# A nanobody against a HicA family toxin, mutation by mutation

The target was a HicA family toxin from a type II toxin-antitoxin system of Anaerolineae. Its site comprised a stretch of strands, with nearby helices and loops.

Target sequence: MPKLRRLNGLDLVRIFEQFGFVVIRIRGSHHVLRRSSKVLHADGTVHEETQTVNIPVHGAKPLGSGLLKRIYRESSLYLSEDDLRTHFYSD

Starting nanobody: QVQLQESGGGLVQAGGSLRLSCAASGSTFSIKLMGWYRQAPGKEREFVAGILRNGAAAYADSVKGRFTISRDNDTVYLQMNSLKPEDTAVYYCAALKTRDFDSPGLSAYWGQGTQVTVSS

Numbering ran sequentially along each chain, without an antibody scheme. The nanobody's CDR3 lay along target residues Arg35 to Leu40, while CDR1 and CDR2 gathered around target Leu40. Every structure and binding effect here was computed, and only experiments could confirm them. Each trial mutated the baseline, the best nanobody so far.

## Arg99Trp and Ser103Arg

In CDR3, Arg99 packed on target Val39 and hydrogen-bonded to Leu40, while Ser103 grazed target Arg35. The predicted binding call for Arg99Trp with Ser103Arg was no change, so the baseline stayed. Trp99 kept only the backbone pairing with Leu40. Arg103 packed on target Arg35 and Ser37, but repulsion from Arg35 may have offset that.

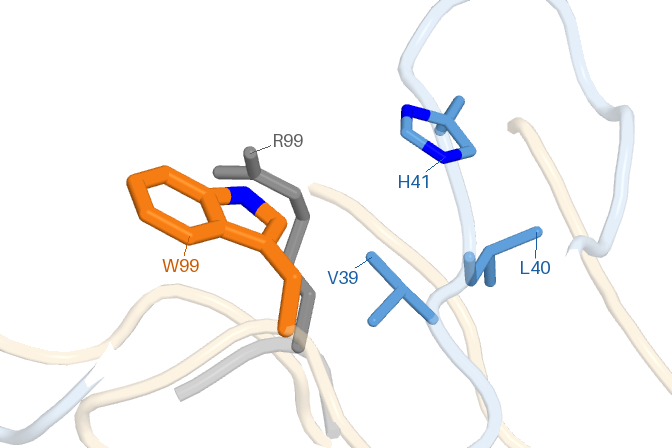
Arg99Trp beside target Val39, Leu40 and His41, with the old side chain gray, the new one orange and the target blue. Here and below, any dashes link polar atoms that lie close in one sampled model; some don't hold up in repeat predictions, and the text doesn't count them.

## Asp100Asn

Asp100, in CDR3, formed a salt bridge with target Arg35 and a hydrogen bond with Ser37. Under Asp100Asn, the predicted interface became neither stronger nor weaker, and the baseline held. Asn100 lost the bridge, kept the hydrogen bond and packed on target Val39, suggesting that the charge was dispensable.

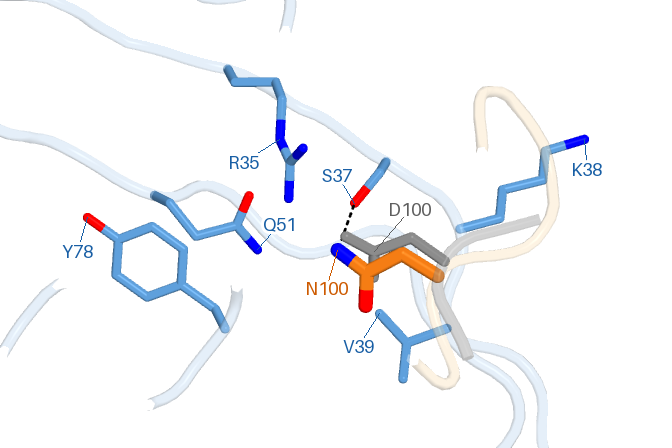
Asp100Asn with target Arg35, Ser37 and Val39.

## Phe101Thr

Phe101, in CDR3, paired its backbone with target Lys38 and packed on Lys38, Val39, Leu40 and Val46. Phe101Thr was predicted to be unfavorable and was dropped. No reliable pose emerged, probably because a small polar side chain could not cover this largely hydrophobic patch.

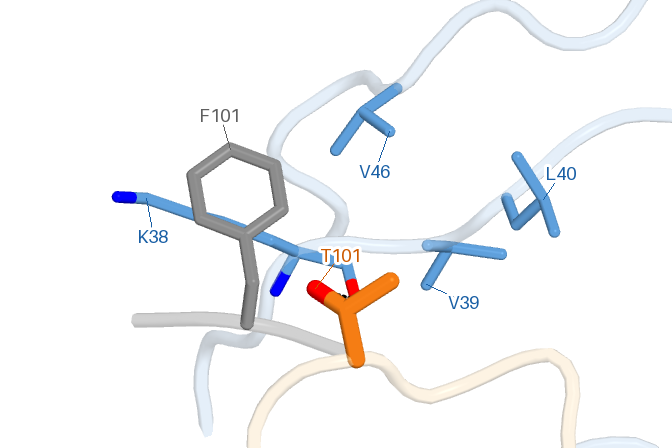
Phe101Thr with target Lys38, Val39, Leu40 and Val46.

## Asn54Ser and Asp102Glu

Asn54, in CDR2, hydrogen-bonded to the backbone of target Ala42, and Asp102, in CDR3, lay against target Ser37 and Lys38. Honestly, the Asn54Ser and Asp102Glu mutant looked like a wash in the prediction, and was not kept. The longer Glu102 made a salt bridge with Lys38, while Ser54 lost the hydrogen bond, perhaps an even trade.

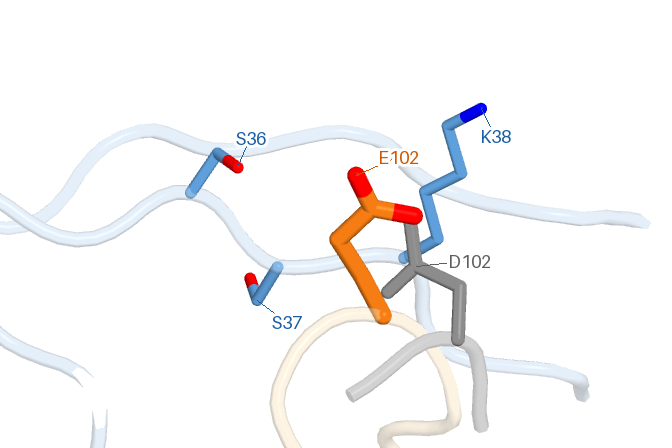
Asp102Glu with target Ser36, Ser37 and Lys38.

## Asp102Glu and Ser107Thr

Asp102Glu returned with Ser107Thr, at a CDR3 position that brushed target Ser80 and Asp83. The model indicated essentially unaltered binding, leaving the baseline in place. Thr107 packed on target Phe19, and Glu102 again bridged to Lys38. In both glutamate variants, Asp100 lost its bond to target Ser37 and Phe101 its packing on Val39, possibly cancelling the benefit.

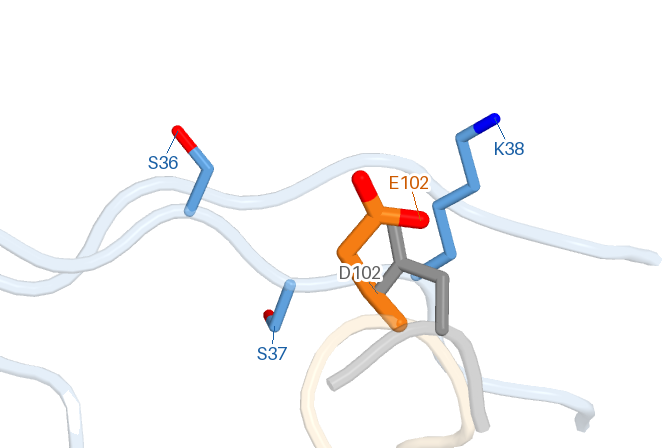
Asp102Glu with target Ser36, Ser37 and Lys38.

## Leu33Met and Asp100Ile

Leu33, in CDR1, packed on target Leu40, and Asp100 still engaged target Arg35 and Ser37. The predicted call for Leu33Met with Asp100Ile was a gain, and this became the baseline. Met33 stayed on Leu40. Ile100 only brushed its neighbors, including target Val39 and Tyr78, while Asp102 gained backbone pairing with target Lys38. Isoleucine favors extended backbones and may have steadied the loop, but neither mutation was tested alone.

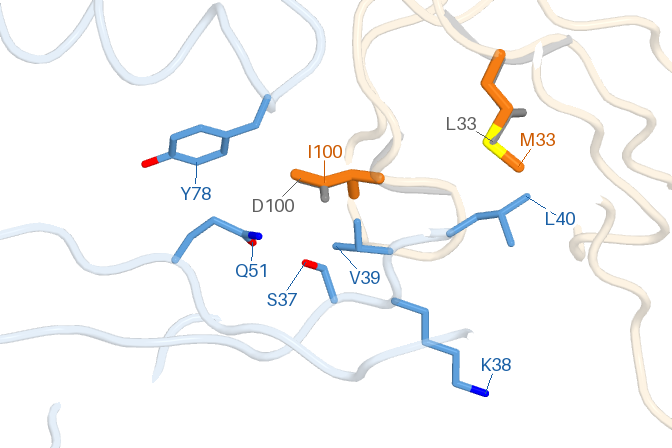
Asp100Ile and Leu33Met with target Ser37, Val39, Leu40 and Tyr78.

## Pro104Phe

Pro104, in CDR3, packed on target Phe19, and its backbone bonded to Arg35. Under Pro104Phe, modelled binding stayed about level, so proline remained. The new ring only skimmed target Gln18, Phe19, Gly20 and Arg35, apparently finding no pocket to fill.

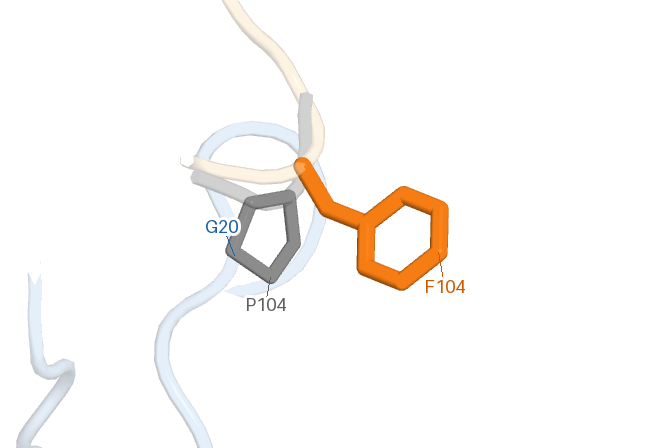
Pro104Phe beside target Gly20.

## Gly50Ser and Asp102Val

Gly50, in CDR2, scarcely reached target Leu40, while Asp102 paired with and packed on target Lys38. Gly50Ser with Asp102Val was computed to be strongly unfavorable and was discarded. There was no dependable pose to inspect. A hydroxyl beside Leu40, or the loss of an acid beside Lys38, could have been responsible.

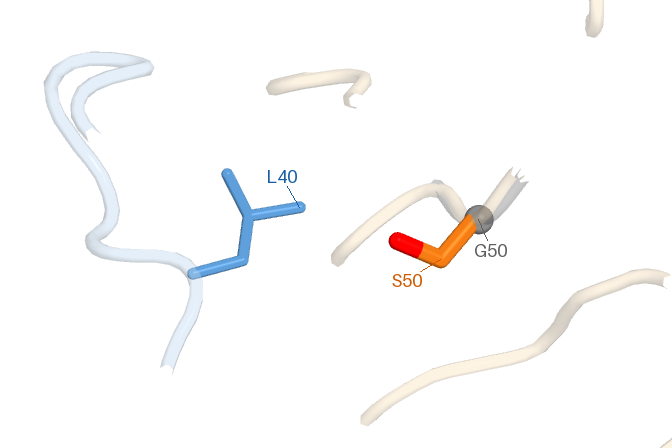
Gly50Ser beside target Leu40.

## Asn54Gly and Gly105Asp

Asn54 bonded to target Ala42, and Gly105, in CDR3, paired its backbone with target Ser80. The Asn54Gly and Gly105Asp mutant looked like a step backward in the model, and the baseline stood. Gly54 made no lasting contact, and Asp105 exchanged the Ser80 bond for packing on target Phe19, plausibly a poor neighbor for a charge. Either change could have mattered.

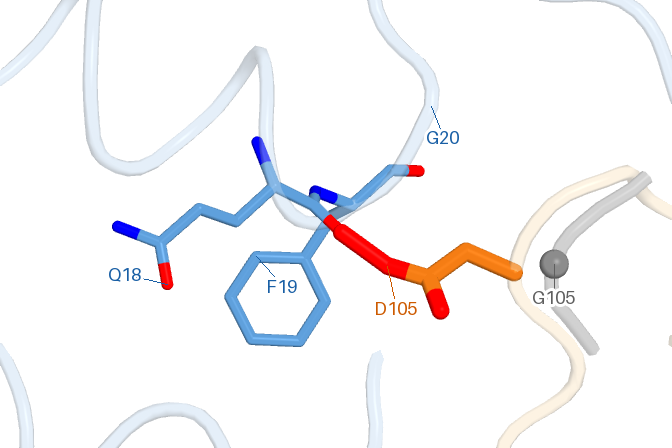
Gly105Asp with target Gln18, Phe19 and Gly20.

## Asn54Gly and Ser107Leu

Asn54Gly came next with Ser107Leu, where serine now rested on target Tyr78. The model reported impaired binding, and the pair was set aside. Leu107 packed on target Phe19, Ser80 and Asp83, while Gly54 again lost Ala42. The shared glycine was a suspect, perhaps through added flexibility, since Ser54 had lost the same hydrogen bond without a net penalty.

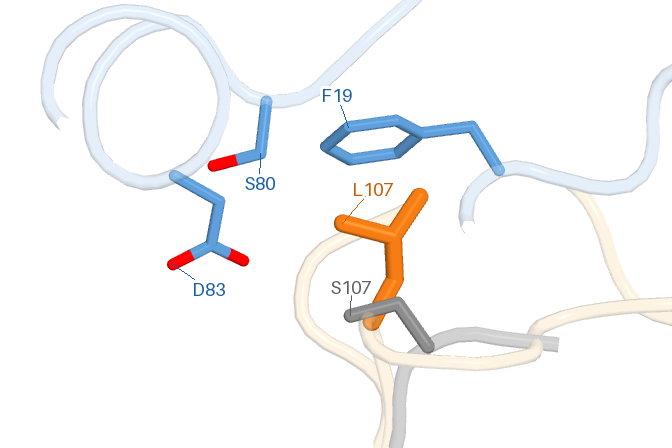
Ser107Leu with target Phe19, Ser80 and Asp83.

## Leu52Thr and Ser103Trp

Leu52, in CDR2, packed on target Leu40, and Ser103 bonded to target Arg35 and rested on Ser37. The predicted call for Leu52Thr with Ser103Trp was a large loss, so neither was kept. No trustworthy pose formed. Threonine may have covered Leu40 poorly, or the rigid tryptophan may have crowded a position that had tolerated flexible arginine.

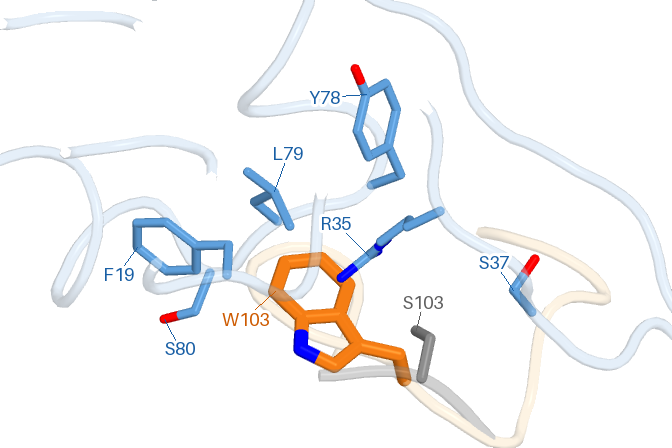
Ser103Trp with target Phe19, Arg35, Ser37 and Tyr78.

## Met33Tyr

Met33 packed on target Leu40. Under Met33Tyr, the predicted interface became stronger, giving a new baseline. Tyr33 also packed on Leu40, while the binder's Leu52 and Ala56 reached target His41 and Ala42, and its Gln1 bonded to target Asp82. The broad ring may have helped seat CDR2.

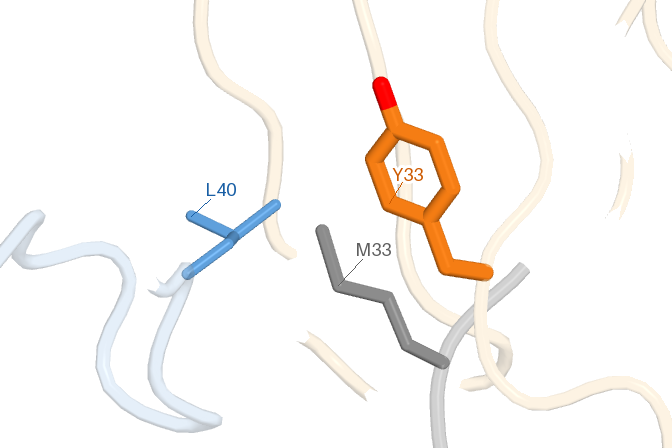
Met33Tyr beside target Leu40.

## Thr98Leu and Asp102Ser

Thr98, in CDR3, packed on target Tyr78, and Asp102 still lay along target Lys38. Thr98Leu with Asp102Ser was predicted to be highly unfavorable and was dropped. Without a credible pose, the cause stayed open. Removing the acid at 102 had now twice accompanied a large loss, though never as a lone mutation.

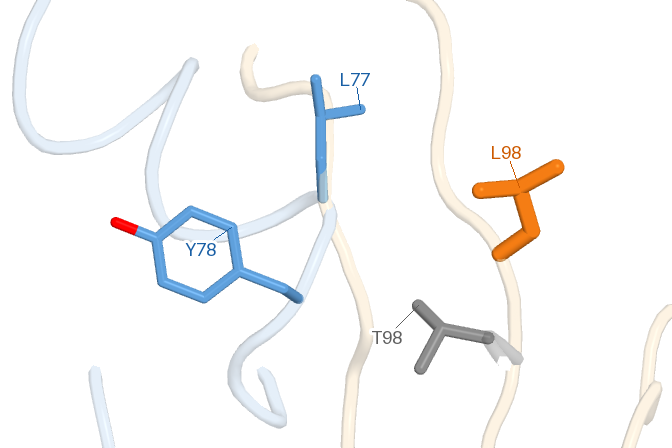
Thr98Leu with target Leu77 and Tyr78.

## Thr98Ser and Ile100Leu

Thr98 rested on target Tyr78, and Ile100 lightly touched its surroundings, including target Ser37 and Val39. Honestly, the Thr98Ser and Ile100Leu mutant looked like a long step backward in the prediction, and the baseline held. No convincing pose appeared. Both mutations removed branching next to the backbone, which may have shaped the loop, although unbranched residues at 100 had supported a pose earlier.

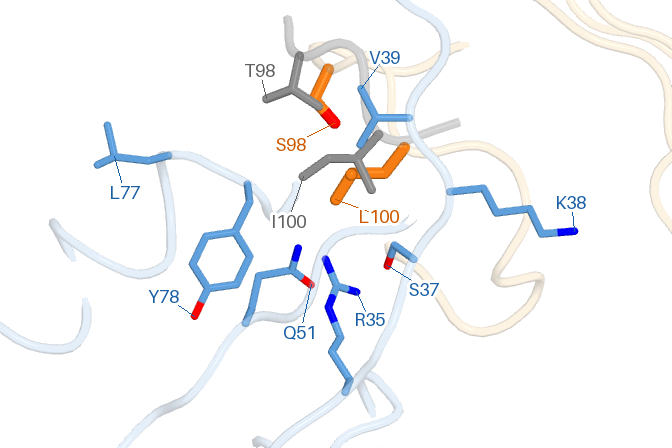
Ile100Leu and Thr98Ser with target Ser37, Val39, Leu77 and Tyr78.

## Ser107Pro

Ser107 now packed on target Phe19 and Leu79 and hydrogen-bonded to Ser80 and Asp83. For Ser107Pro, the model gave impaired binding, so serine stayed. Pro107 packed on target Tyr78 and Leu79 but could donate no hydrogen bonds, and the binder's Lys97 lost target Ser76 and Leu77. Those losses probably outweighed the packing in this setting.

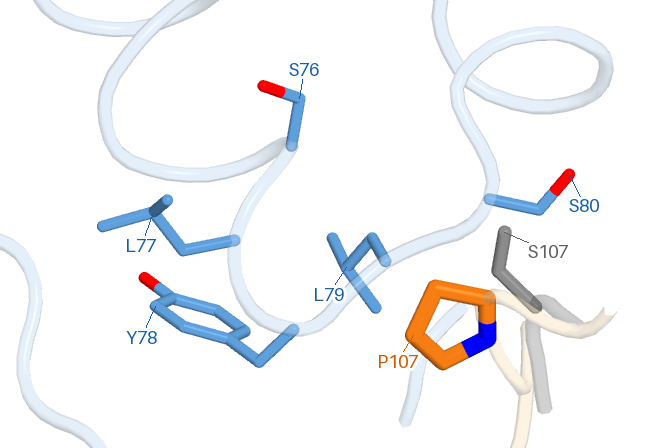
Ser107Pro with target Ser76, Leu77, Tyr78, Leu79 and Ser80.

## Gly50Met and Ser107Pro

Gly50 grazed target Leu40, and Ser107 held its bonds to target Ser80 and Asp83. The predicted call for Gly50Met with Ser107Pro was a gain, and both were carried forward. Met50 packed on Leu40, Ile100 settled on target Ser37 and Val39, and Arg99 bridged to target Glu49. Pro107 again met Tyr78 and Leu79. Since proline alone had hurt, methionine made the difference, likely by filling space beside Leu40. Whether it needed the proline was untested.

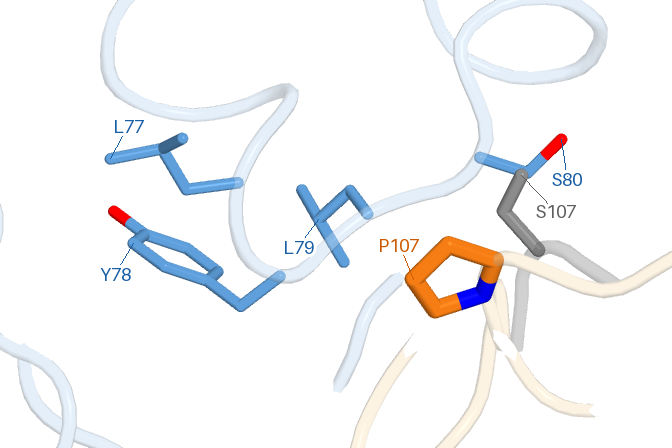
Ser107Pro with target Leu77, Tyr78, Leu79 and Ser80.

## What the target wanted

The best design carried Leu33Tyr, Gly50Met, Asp100Ile and Ser107Pro. It was predicted to bind far better than the start, with moderate confidence in its interface.

Final nanobody: QVQLQESGGGLVQAGGSLRLSCAASGSTFSIKYMGWYRQAPGKEREFVAMILRNGAAAYADSVKGRFTISRDNDTVYLQMNSLKPEDTAVYYCAALKTRIFDSPGLPAYWGQGTQVTVSS

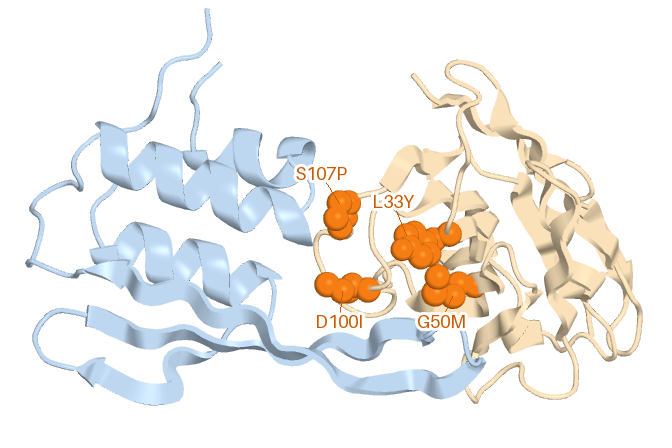
The final complex, with the target pale blue, the binder pale orange and the changed side chains as orange spheres.

The predictions favored hydrophobic cover for target Leu40, supplied by the binder's Met50, Leu52, Ala58 and Phe101. They also favored tyrosine at 33, although it was no longer a clear contact in the final pose.

Along the target strand, they favored an aromatic ring at binder position 101 and, more tentatively, isoleucine at 100 and an acid at 102 beside target Lys38. Binder Arg99 met target Glu49, Asn54 bonded to Ala42, and Pro104 and Gly105 held Phe19 and Ser80.

The clearest changes to avoid were threonine at 101 and proline at 107 without Met50. Paired mutations also cautioned against replacing Thr98, removing the acid at 102 or placing glycine at 54. Overall, the predictions favored close packing and backbone pairing, while extra salt bridges alone did not reliably help.